The target is a SnoaL-like domain-containing protein from Acinetobacter gerneri.

Target sequence: MKQFDLKQRAIEFLGLITQGEIQQAYADYAAENMIHHNAYFKGDRESLKNGMLANDQLFPHKIYDVKHVYQDQETVIVHAHLRFEIDDIGMNVIHICRFEQAKIVELWDIGQTIPTEKLNENGVF

Starting antibody Fv, numbered sequentially along each chain: VH: EVQLQQSGTVLARPGASVKMSCEASGYDFDFLAIHWVKQRPGQGLEWIGAIHAPIGLTSYIQKFKGKAKLTAVTSTTSVYMELSSLTNEDSAVYYCTLWDGSSNNDYWGQGTLVTVSA VL: EIVLTQSPVTLSVTPGDSVSLSCRASRDVRNYLHWFQQTSHESPRLLIKYASESLSGIPSRFSGSGSGTDFTLSINSVETEDFGMYFCQQRFYSEKTFGGGTKLEIK

Computed backbone of the complex, before any changes:
């Protein structure tokens, strides 16, 4: 049975998405039956893909700066700084990818807007 | 058949506000993103901004920040643009347009004429 | 700050002539350059996507070329329904800038 580098696959998927290669990202990394938990879209694969395509129209050159990657069994957690544009303060985001073999079958995304004045002396990353 | 139906002609006075609508019909899912374009009589096209309707995320060109406000109602296929503090420079036709990447088609509304006069 | 400059501003031709319209971007837009036609007082119509991609329902006499900052729309053997305005638009940056347009008119 092949063992896949799931951390790397999660990073590659999210990198393609933020670089605007959404069709390729889904073709290569998303299972046909993938479900997701973004509260703004219907829970099927195609609805999230279409949402990502629409977001790319507004912000075609996002910056996804990976801070930490964790793995528990077939589940990978990616902690990143997402900016919609180069001058954007951005968001603190978590993507959780559950794999079966080499394909993502379940996806969560969670985000926190980064305030301009931060009370927390430790920062947000 | 995807169609974008826009609200009717507006006559307004300087200093007022106007809110116009764009209703999408004839496709299987919610909006991808709706863009708004201004065209003054005899002039070129000017991109105003866009809204990603399901999440309400917006982007505007700097000139229209504070002038235009885009909103959407998630339970319908309608988006809205409000123009505030109207001047004669706001007299134009305003188009909404949908750029569907999955079908490689653009869809355009018929335009809303706004006339600002004293 | 991205500007698209179209030239010529006006192009007067006889039906049957072949023409080229220019669009120059002030910054690199890769191939994210699209061409529109607007005839009469109707909504713009997309002619060419991504600098050179053909579209269903658009006559084959329309073609596009270029990348980066220099783009061309070619009309091979202009027909009477082709007279009107032509705009380029970039979709590479967040602001989706249009060019100023080229008017194609009968000589």

All structures here come from a model, and the effects on binding are predicted from them rather than measured.

The first mutant is heavy F31Y, in CDR-H1, where the phenylalanine has no consistent contact with the target. It scores level with the starting design, which remains the reference. The tyrosine hydrogen-bonds to target S47 and lies against S47 and N50, but these new contacts bring no predicted gain.

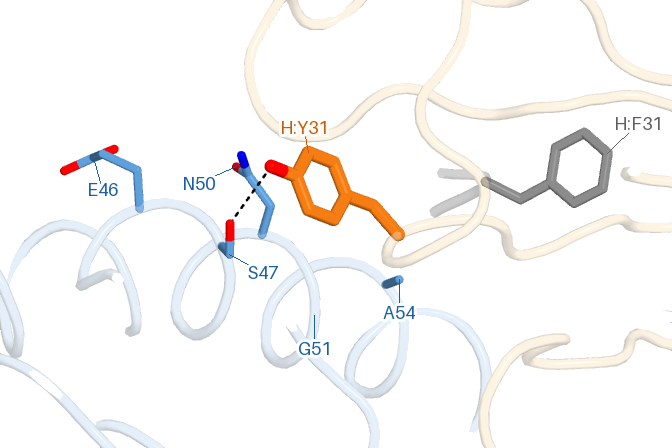
Heavy F31Y near target S47 and N50, with the old side chain in gray, the new one in orange and target residues in blue. The close-ups each come from a single predicted structure, whose polar contacts are dashed; the discussion ignores those that don't recur across predictions.

Heavy G101V puts a side chain on a CDR-H3 glycine that only grazes target Q57. The replacement is predicted to stabilize the complex, and this mutant becomes the reference. The valine rests on L53 and A54 of a target helix, and heavy W99 now packs against target Q57. A small branched side chain probably covers nonpolar surface that glycine leaves exposed, and it may also steady the loop.

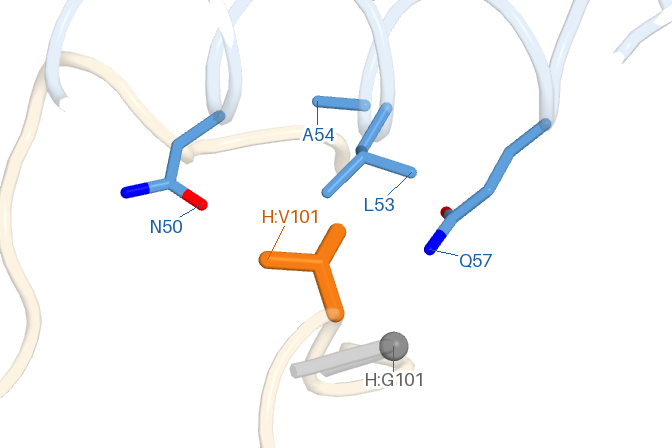
Heavy G101V with target N50, L53, A54 and Q57.

Next, heavy A50F/I55L is combined with light F92N/S94L. In CDR-H2, heavy A50 touches target L58, and heavy I55 touches target Y40 and F41. In CDR-L3, light F92 meets target H61 through packing and a backbone hydrogen bond, while light S94 hydrogen-bonds to target E85. The mutant scores far below the reference. Heavy F50 and light L94 both reach target F59, but heavy H35 loses its hydrogen bond to target Q57, and heavy H52 leaves target F41 and G51. The ring at heavy 50 may crowd its neighbors, though any of the four replacements could contribute.

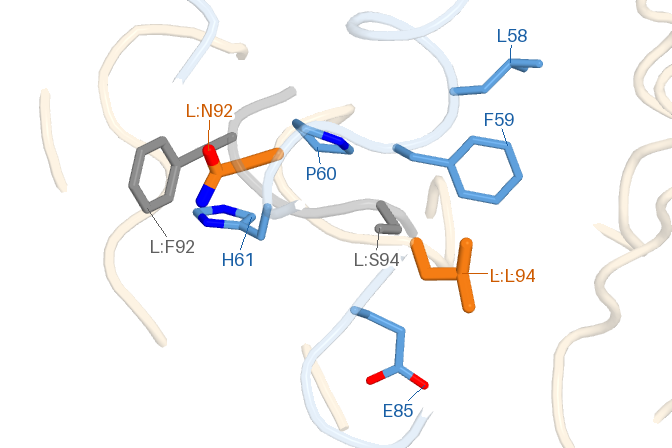
Light F92N/S94L with target F59, H61 and E85.

Heavy S59G comes with light S94T. The heavy-chain serine, in CDR-H2, sits against target L58 and F59, and the light-chain serine bonds to target E85. Together the replacements are expected to reduce affinity. The glycine hardly reaches target F59, the threonine packs there in place of bonding to E85, and heavy V101 slips off target A54. The added methyl group apparently cannot repay these losses.

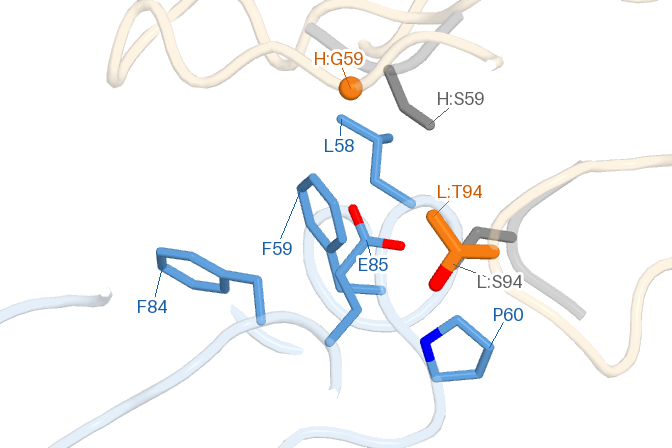
Heavy S59G and light S94T with target L58, F59 and E85.

Light F92V/S94R changes the CDR-L3 partners of target H61 and E85. Predicted affinity is essentially unchanged, and the reference stays. The valine keeps the backbone hydrogen bond to target H61 without the packing, and the arginine forms a salt bridge with target E85. The two effects may cancel, or both may be small, since exposed charges already interact well with water.

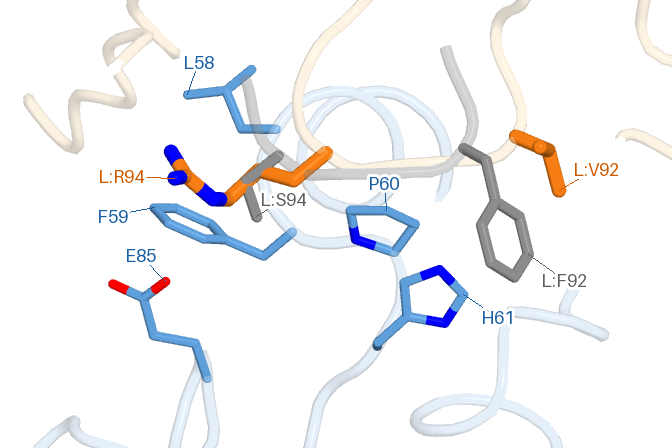
Light F92V/S94R beside target P60, H61 and E85.

In heavy I51G/S59D, the isoleucine being replaced only brushes target L58, whereas the serine lies against target L58 and F59. This pair is predicted to destabilize the complex severely. No reliable pose emerges, so new contacts cannot be assigned. Plausibly, glycine removes support from CDR-H2, or aspartate brings a charge too close to the target's hydrophobic side chains.

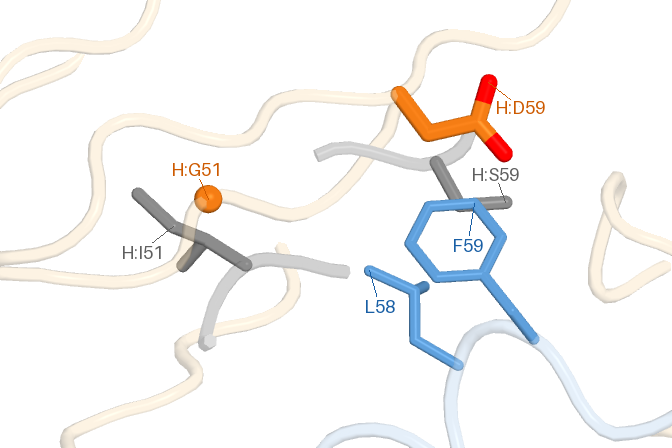
Heavy I51G/S59D with target L58 and F59.

Heavy A50L/T58F enlarges the alanine that touches target L58 and a threonine at the fringe of target L58 and F59. It is expected to hurt badly, and the model cannot place the antibody with confidence. Both mutants that enlarge heavy A50 have fared poorly, which suggests limited room there, although neither tests that position alone.

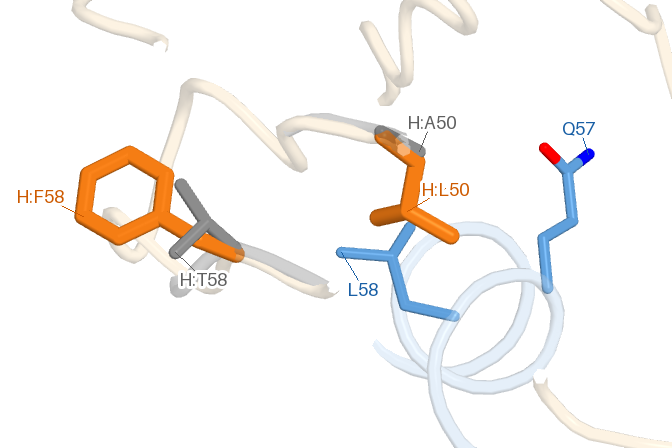
Heavy A50L/T58F, laid onto the reference pose, with target Q57 and L58.

Heavy D28I/D30M removes two negative charges from CDR-H1. Both aspartates skim target K42, and heavy D30 also skims target F41 and G51. A large drop in affinity is predicted. The methionine settles against target Y40, F41 and K42, but the isoleucine finds no lasting partner, and heavy H52 loses its packing with target F41, G51 and A54. The cost may come from that shift or from giving up attraction to the target lysine.

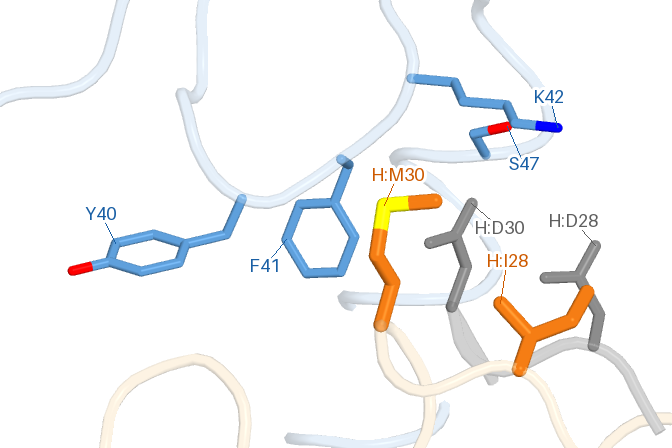
Heavy D28I/D30M with target Y40, F41 and K42.

Heavy A33G/L57Y/T58I is paired with light F92M. Heavy L57 contacts target F59 and F84, light F92 holds target H61, and heavy A33 and T58 make only glancing contacts around target L58. The combination scores far below the reference and gives no trustworthy pose. A larger, more polar residue at heavy 57 might fit poorly against the two phenylalanines, but there are no contacts to confirm a cause.

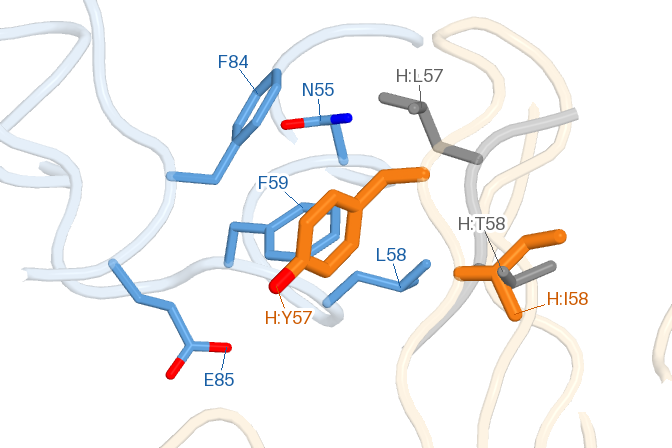
Heavy L57Y/T58I, superimposed on the reference pose, with target L58, F59 and F84.

Heavy F31Y/I55L brings together two replacements seen earlier. In the current reference, heavy F31 touches target N50, and heavy I55 touches target Y40 and F41. The pair is expected to enhance affinity and joins heavy G101V in the new reference. The tyrosine covers target S47 and N50, while the leucine keeps only target Y40. Nearby, heavy D28 gains a salt bridge to target K42, heavy A33 meets target A54, and heavy H52 trades packing on target G51 for a hydrogen bond to its backbone. Since F31Y alone was neutral in the starting design, the benefit may come from the loops settling together.

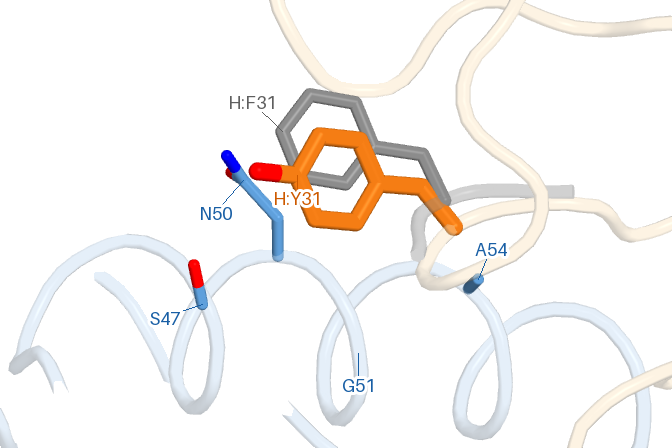
Heavy F31Y with target S47, N50, G51 and A54.

Heavy Y31S/A33F shrinks the residue over target S47 and N50 and enlarges the one facing target A54. The complex is predicted to be much less stable, and its pose is uncertain. Serine would cover less of the helix, and phenylalanine may be too bulky for a site this close to it.

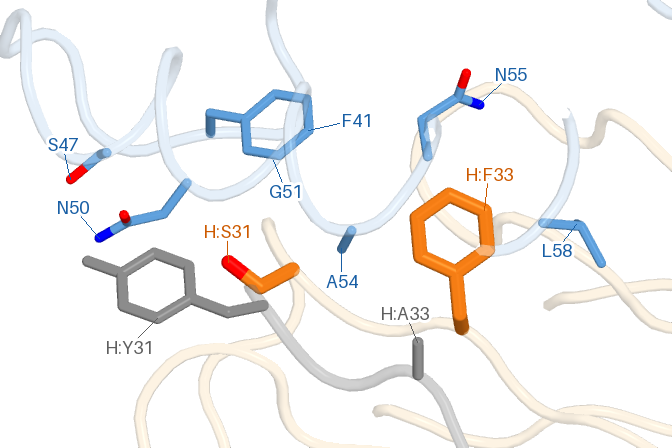
Heavy Y31S/A33F with target S47, N50, A54 and L58.

Heavy A33V/H52L/L55K comes with light Y32K, in CDR-L1. Beforehand, heavy A33 touches target A54, heavy L55 touches target Y40, and light Y32 has no regular partner. Heavy H52 bonds to the backbone of target G51 and lies against A54, N55 and L58. The mutant scores above the reference, and all four replacements are carried forward.

Heavy V33 now spans target A54, Q57 and L58, heavy L52 packs against target N55 and L58, and light K32 forms a salt bridge with target E21. Heavy Y31 adds contacts with target F41 and G51 and a hydrogen bond to the S47 backbone. Heavy K55 makes no stable contact, and heavy D28, P54 and L57 let go of target K42, F41 and F84, respectively. A closer fit on the helix and the new charge pair probably outweigh these losses, though their shares cannot be separated.

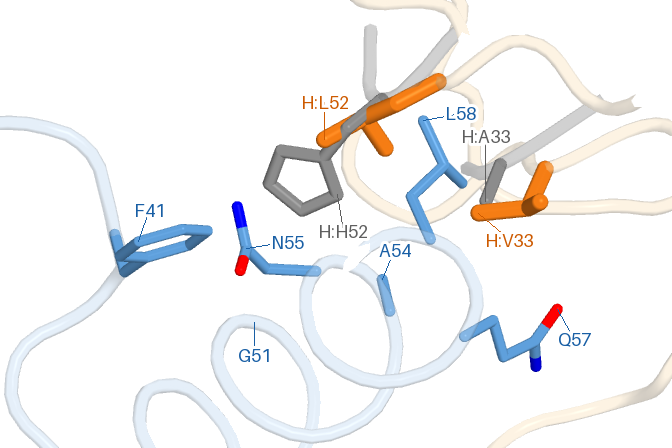
Heavy A33V/H52L with target A54, N55, Q57 and L58.

Light F92L exchanges the aromatic ring against target H61 for an aliphatic side chain. It is expected neither to help nor to hurt, and is not kept. Leucine preserves both the packing and the backbone hydrogen bond, while light R30 picks up contacts with target Q19 and E21. The ring itself seems dispensable.

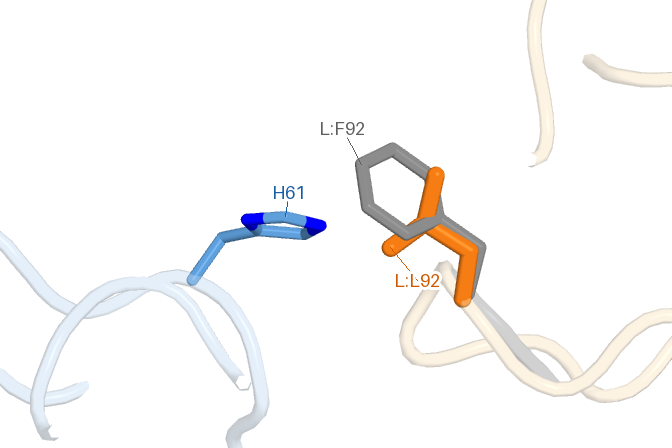
Light F92L beside target H61.

Heavy Y31R/V33F/I51L is combined with light F92Y. Heavy Y31 engages target F41, S47, N50 and G51, and heavy V33 covers target A54, Q57 and L58. Heavy I51 grazes target L58, and light F92 holds target H61. These replacements are predicted to destabilize the complex. The tyrosine and phenylalanine keep their positions' contacts, but the arginine and leucine hold none. Target Q57 loses its hydrogen bonds to heavy H35 and W99, and target L58 parts from heavy A50. A ring at heavy 33 may be wedging the helix away, compounding the loss of heavy Y31.

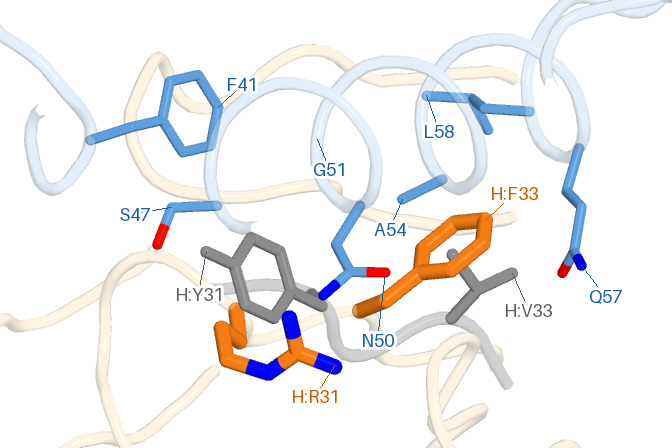
Heavy Y31R/V33F with target F41, N50, A54, Q57 and L58.

Heavy Y31F/V33A/V101G with light K32Y restores four starting residues. The three heavy-chain side chains being replaced line the target helix from S47 to L58, and the lysine pairs with target E21. The reversal is expected to reduce affinity sharply. Heavy F31 retains the packing but cannot bond to target S47, heavy A33 and G101 scarcely reach the helix, and the salt bridge disappears. This suggests that the four matter as a group, and that the remaining heavy L52 and K55 cannot sustain the gains.

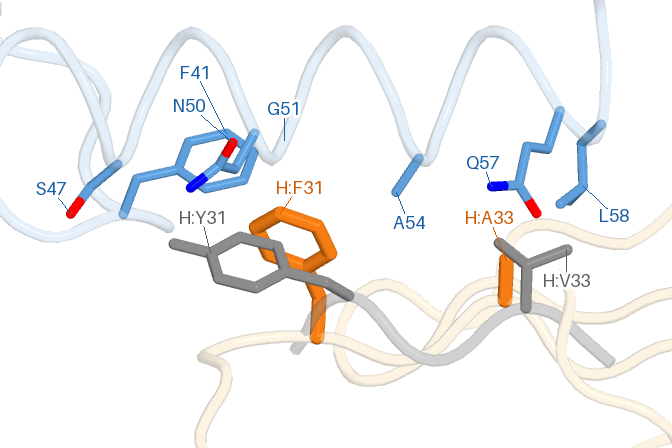
Heavy Y31F/V33A with target S47, N50, A54, Q57 and L58.

Heavy Y31P/S102D replaces the tyrosine at target F41, S47, N50 and G51, along with a CDR-H3 serine that just reaches target N50. It scores below the reference. Proline still packs in the same area but makes no hydrogen bond to target S47. The aspartate has no steady partner, and neighboring heavy V101 loses target N50 and A54. Either the missing bond or a disturbed CDR-H3 could account for the decline.

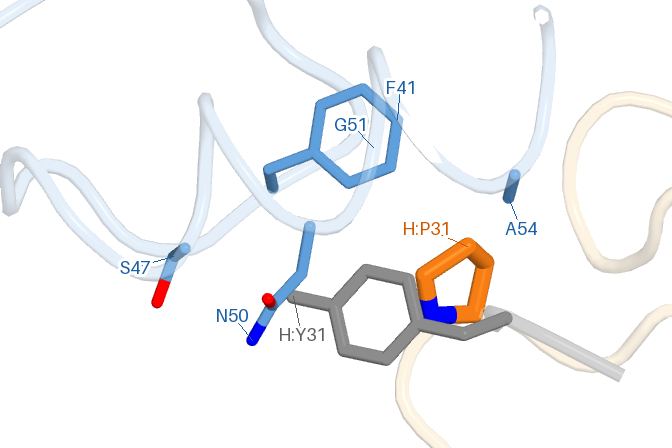
Heavy Y31P with target F41, S47, N50, G51 and A54.

Heavy W99R with light F92G removes two aromatic side chains, at positions that pack against target Q57 and H61, respectively, and also make backbone hydrogen bonds to them. Predicted stability stays about the same, so the reference is retained. The arginine keeps the bond to target Q57, while the glycine only skims target P60 and H61. Light R30 and K96 gain hydrogen bonds to the target backbone at Q19 and L58, as heavy L57 and S59 lose packing. Neither ring appears essential, though the new bonds may mask a cost.

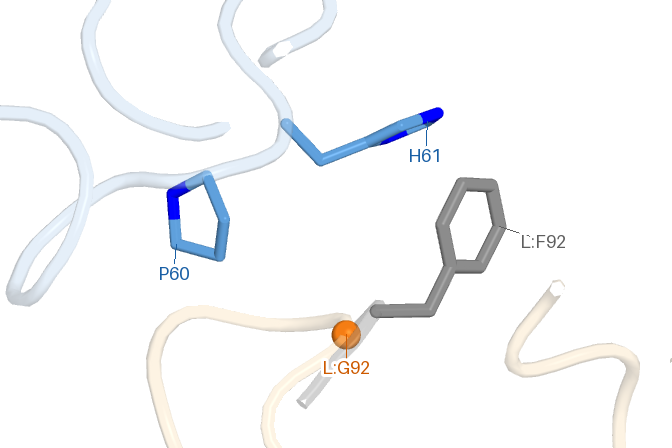
Light F92G with target P60 and H61.

The best design overall carries heavy F31Y/A33V/H52L/I55K/G101V and light Y32K. It scores far above the starting design, and its interface is modelled with confidence.

Final sequence: VH: EVQLQQSGTVLARPGASVKMSCEASGYDFDYLVIHWVKQRPGQGLEWIGAILAPKGLTSYIQKFKGKAKLTAVTSTTSVYMELSSLTNEDSAVYYCTLWDVSSNNDYWGQGTLVTVSA VL: EIVLTQSPVTLSVTPGDSVSLSCRASRDVRNKLHWFQQTSHESPRLLIKYASESLSGIPSRFSGSGSGTDFTLSINSVETEDFGMYFCQQRFYSEKTFGGGTKLEIK

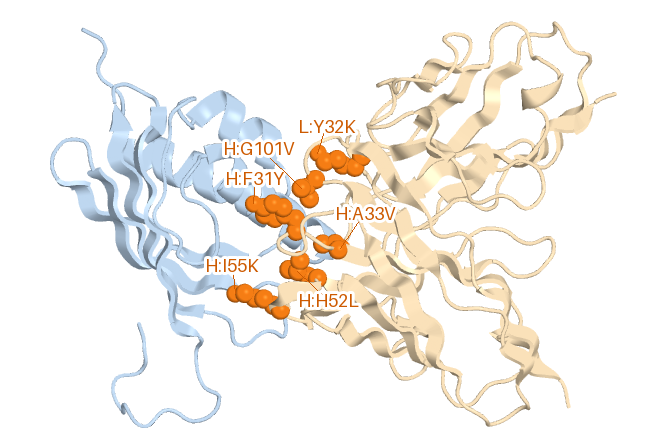
The whole final complex, with the target in pale blue, the binder in pale orange and side chains that differ from the start as orange spheres.

The predictions favor a binder that fits closely along the target's helical stretch from S47 to L58. That means a tyrosine at heavy 31 to pack and hydrogen-bond, and modest aliphatic side chains beside it: valine at heavy 33 and 101, and leucine at heavy 52. Only the valine at heavy 101 shows its benefit in isolation. Target Q57 is the polar anchor, held by heavy H35, the backbone at heavy 99 and, through its own backbone, light K96. Heavy A50, L57 and S59 cover target L58 and F59, and a lysine at light 32 complements target E21. Light 92 tolerates varied side chains, and heavy 55 need not touch the target.

The changes to avoid, all inferred from mutants with several replacements, are bulk at heavy 50, an aromatic ring at heavy 33, glycine or aspartate at heavy 59, loss of the tyrosine at heavy 31, and hydrophobic residues in place of heavy D28 and D30. Above all, the predictions favor added packing that leaves the hydrogen bonds around target Q57 intact.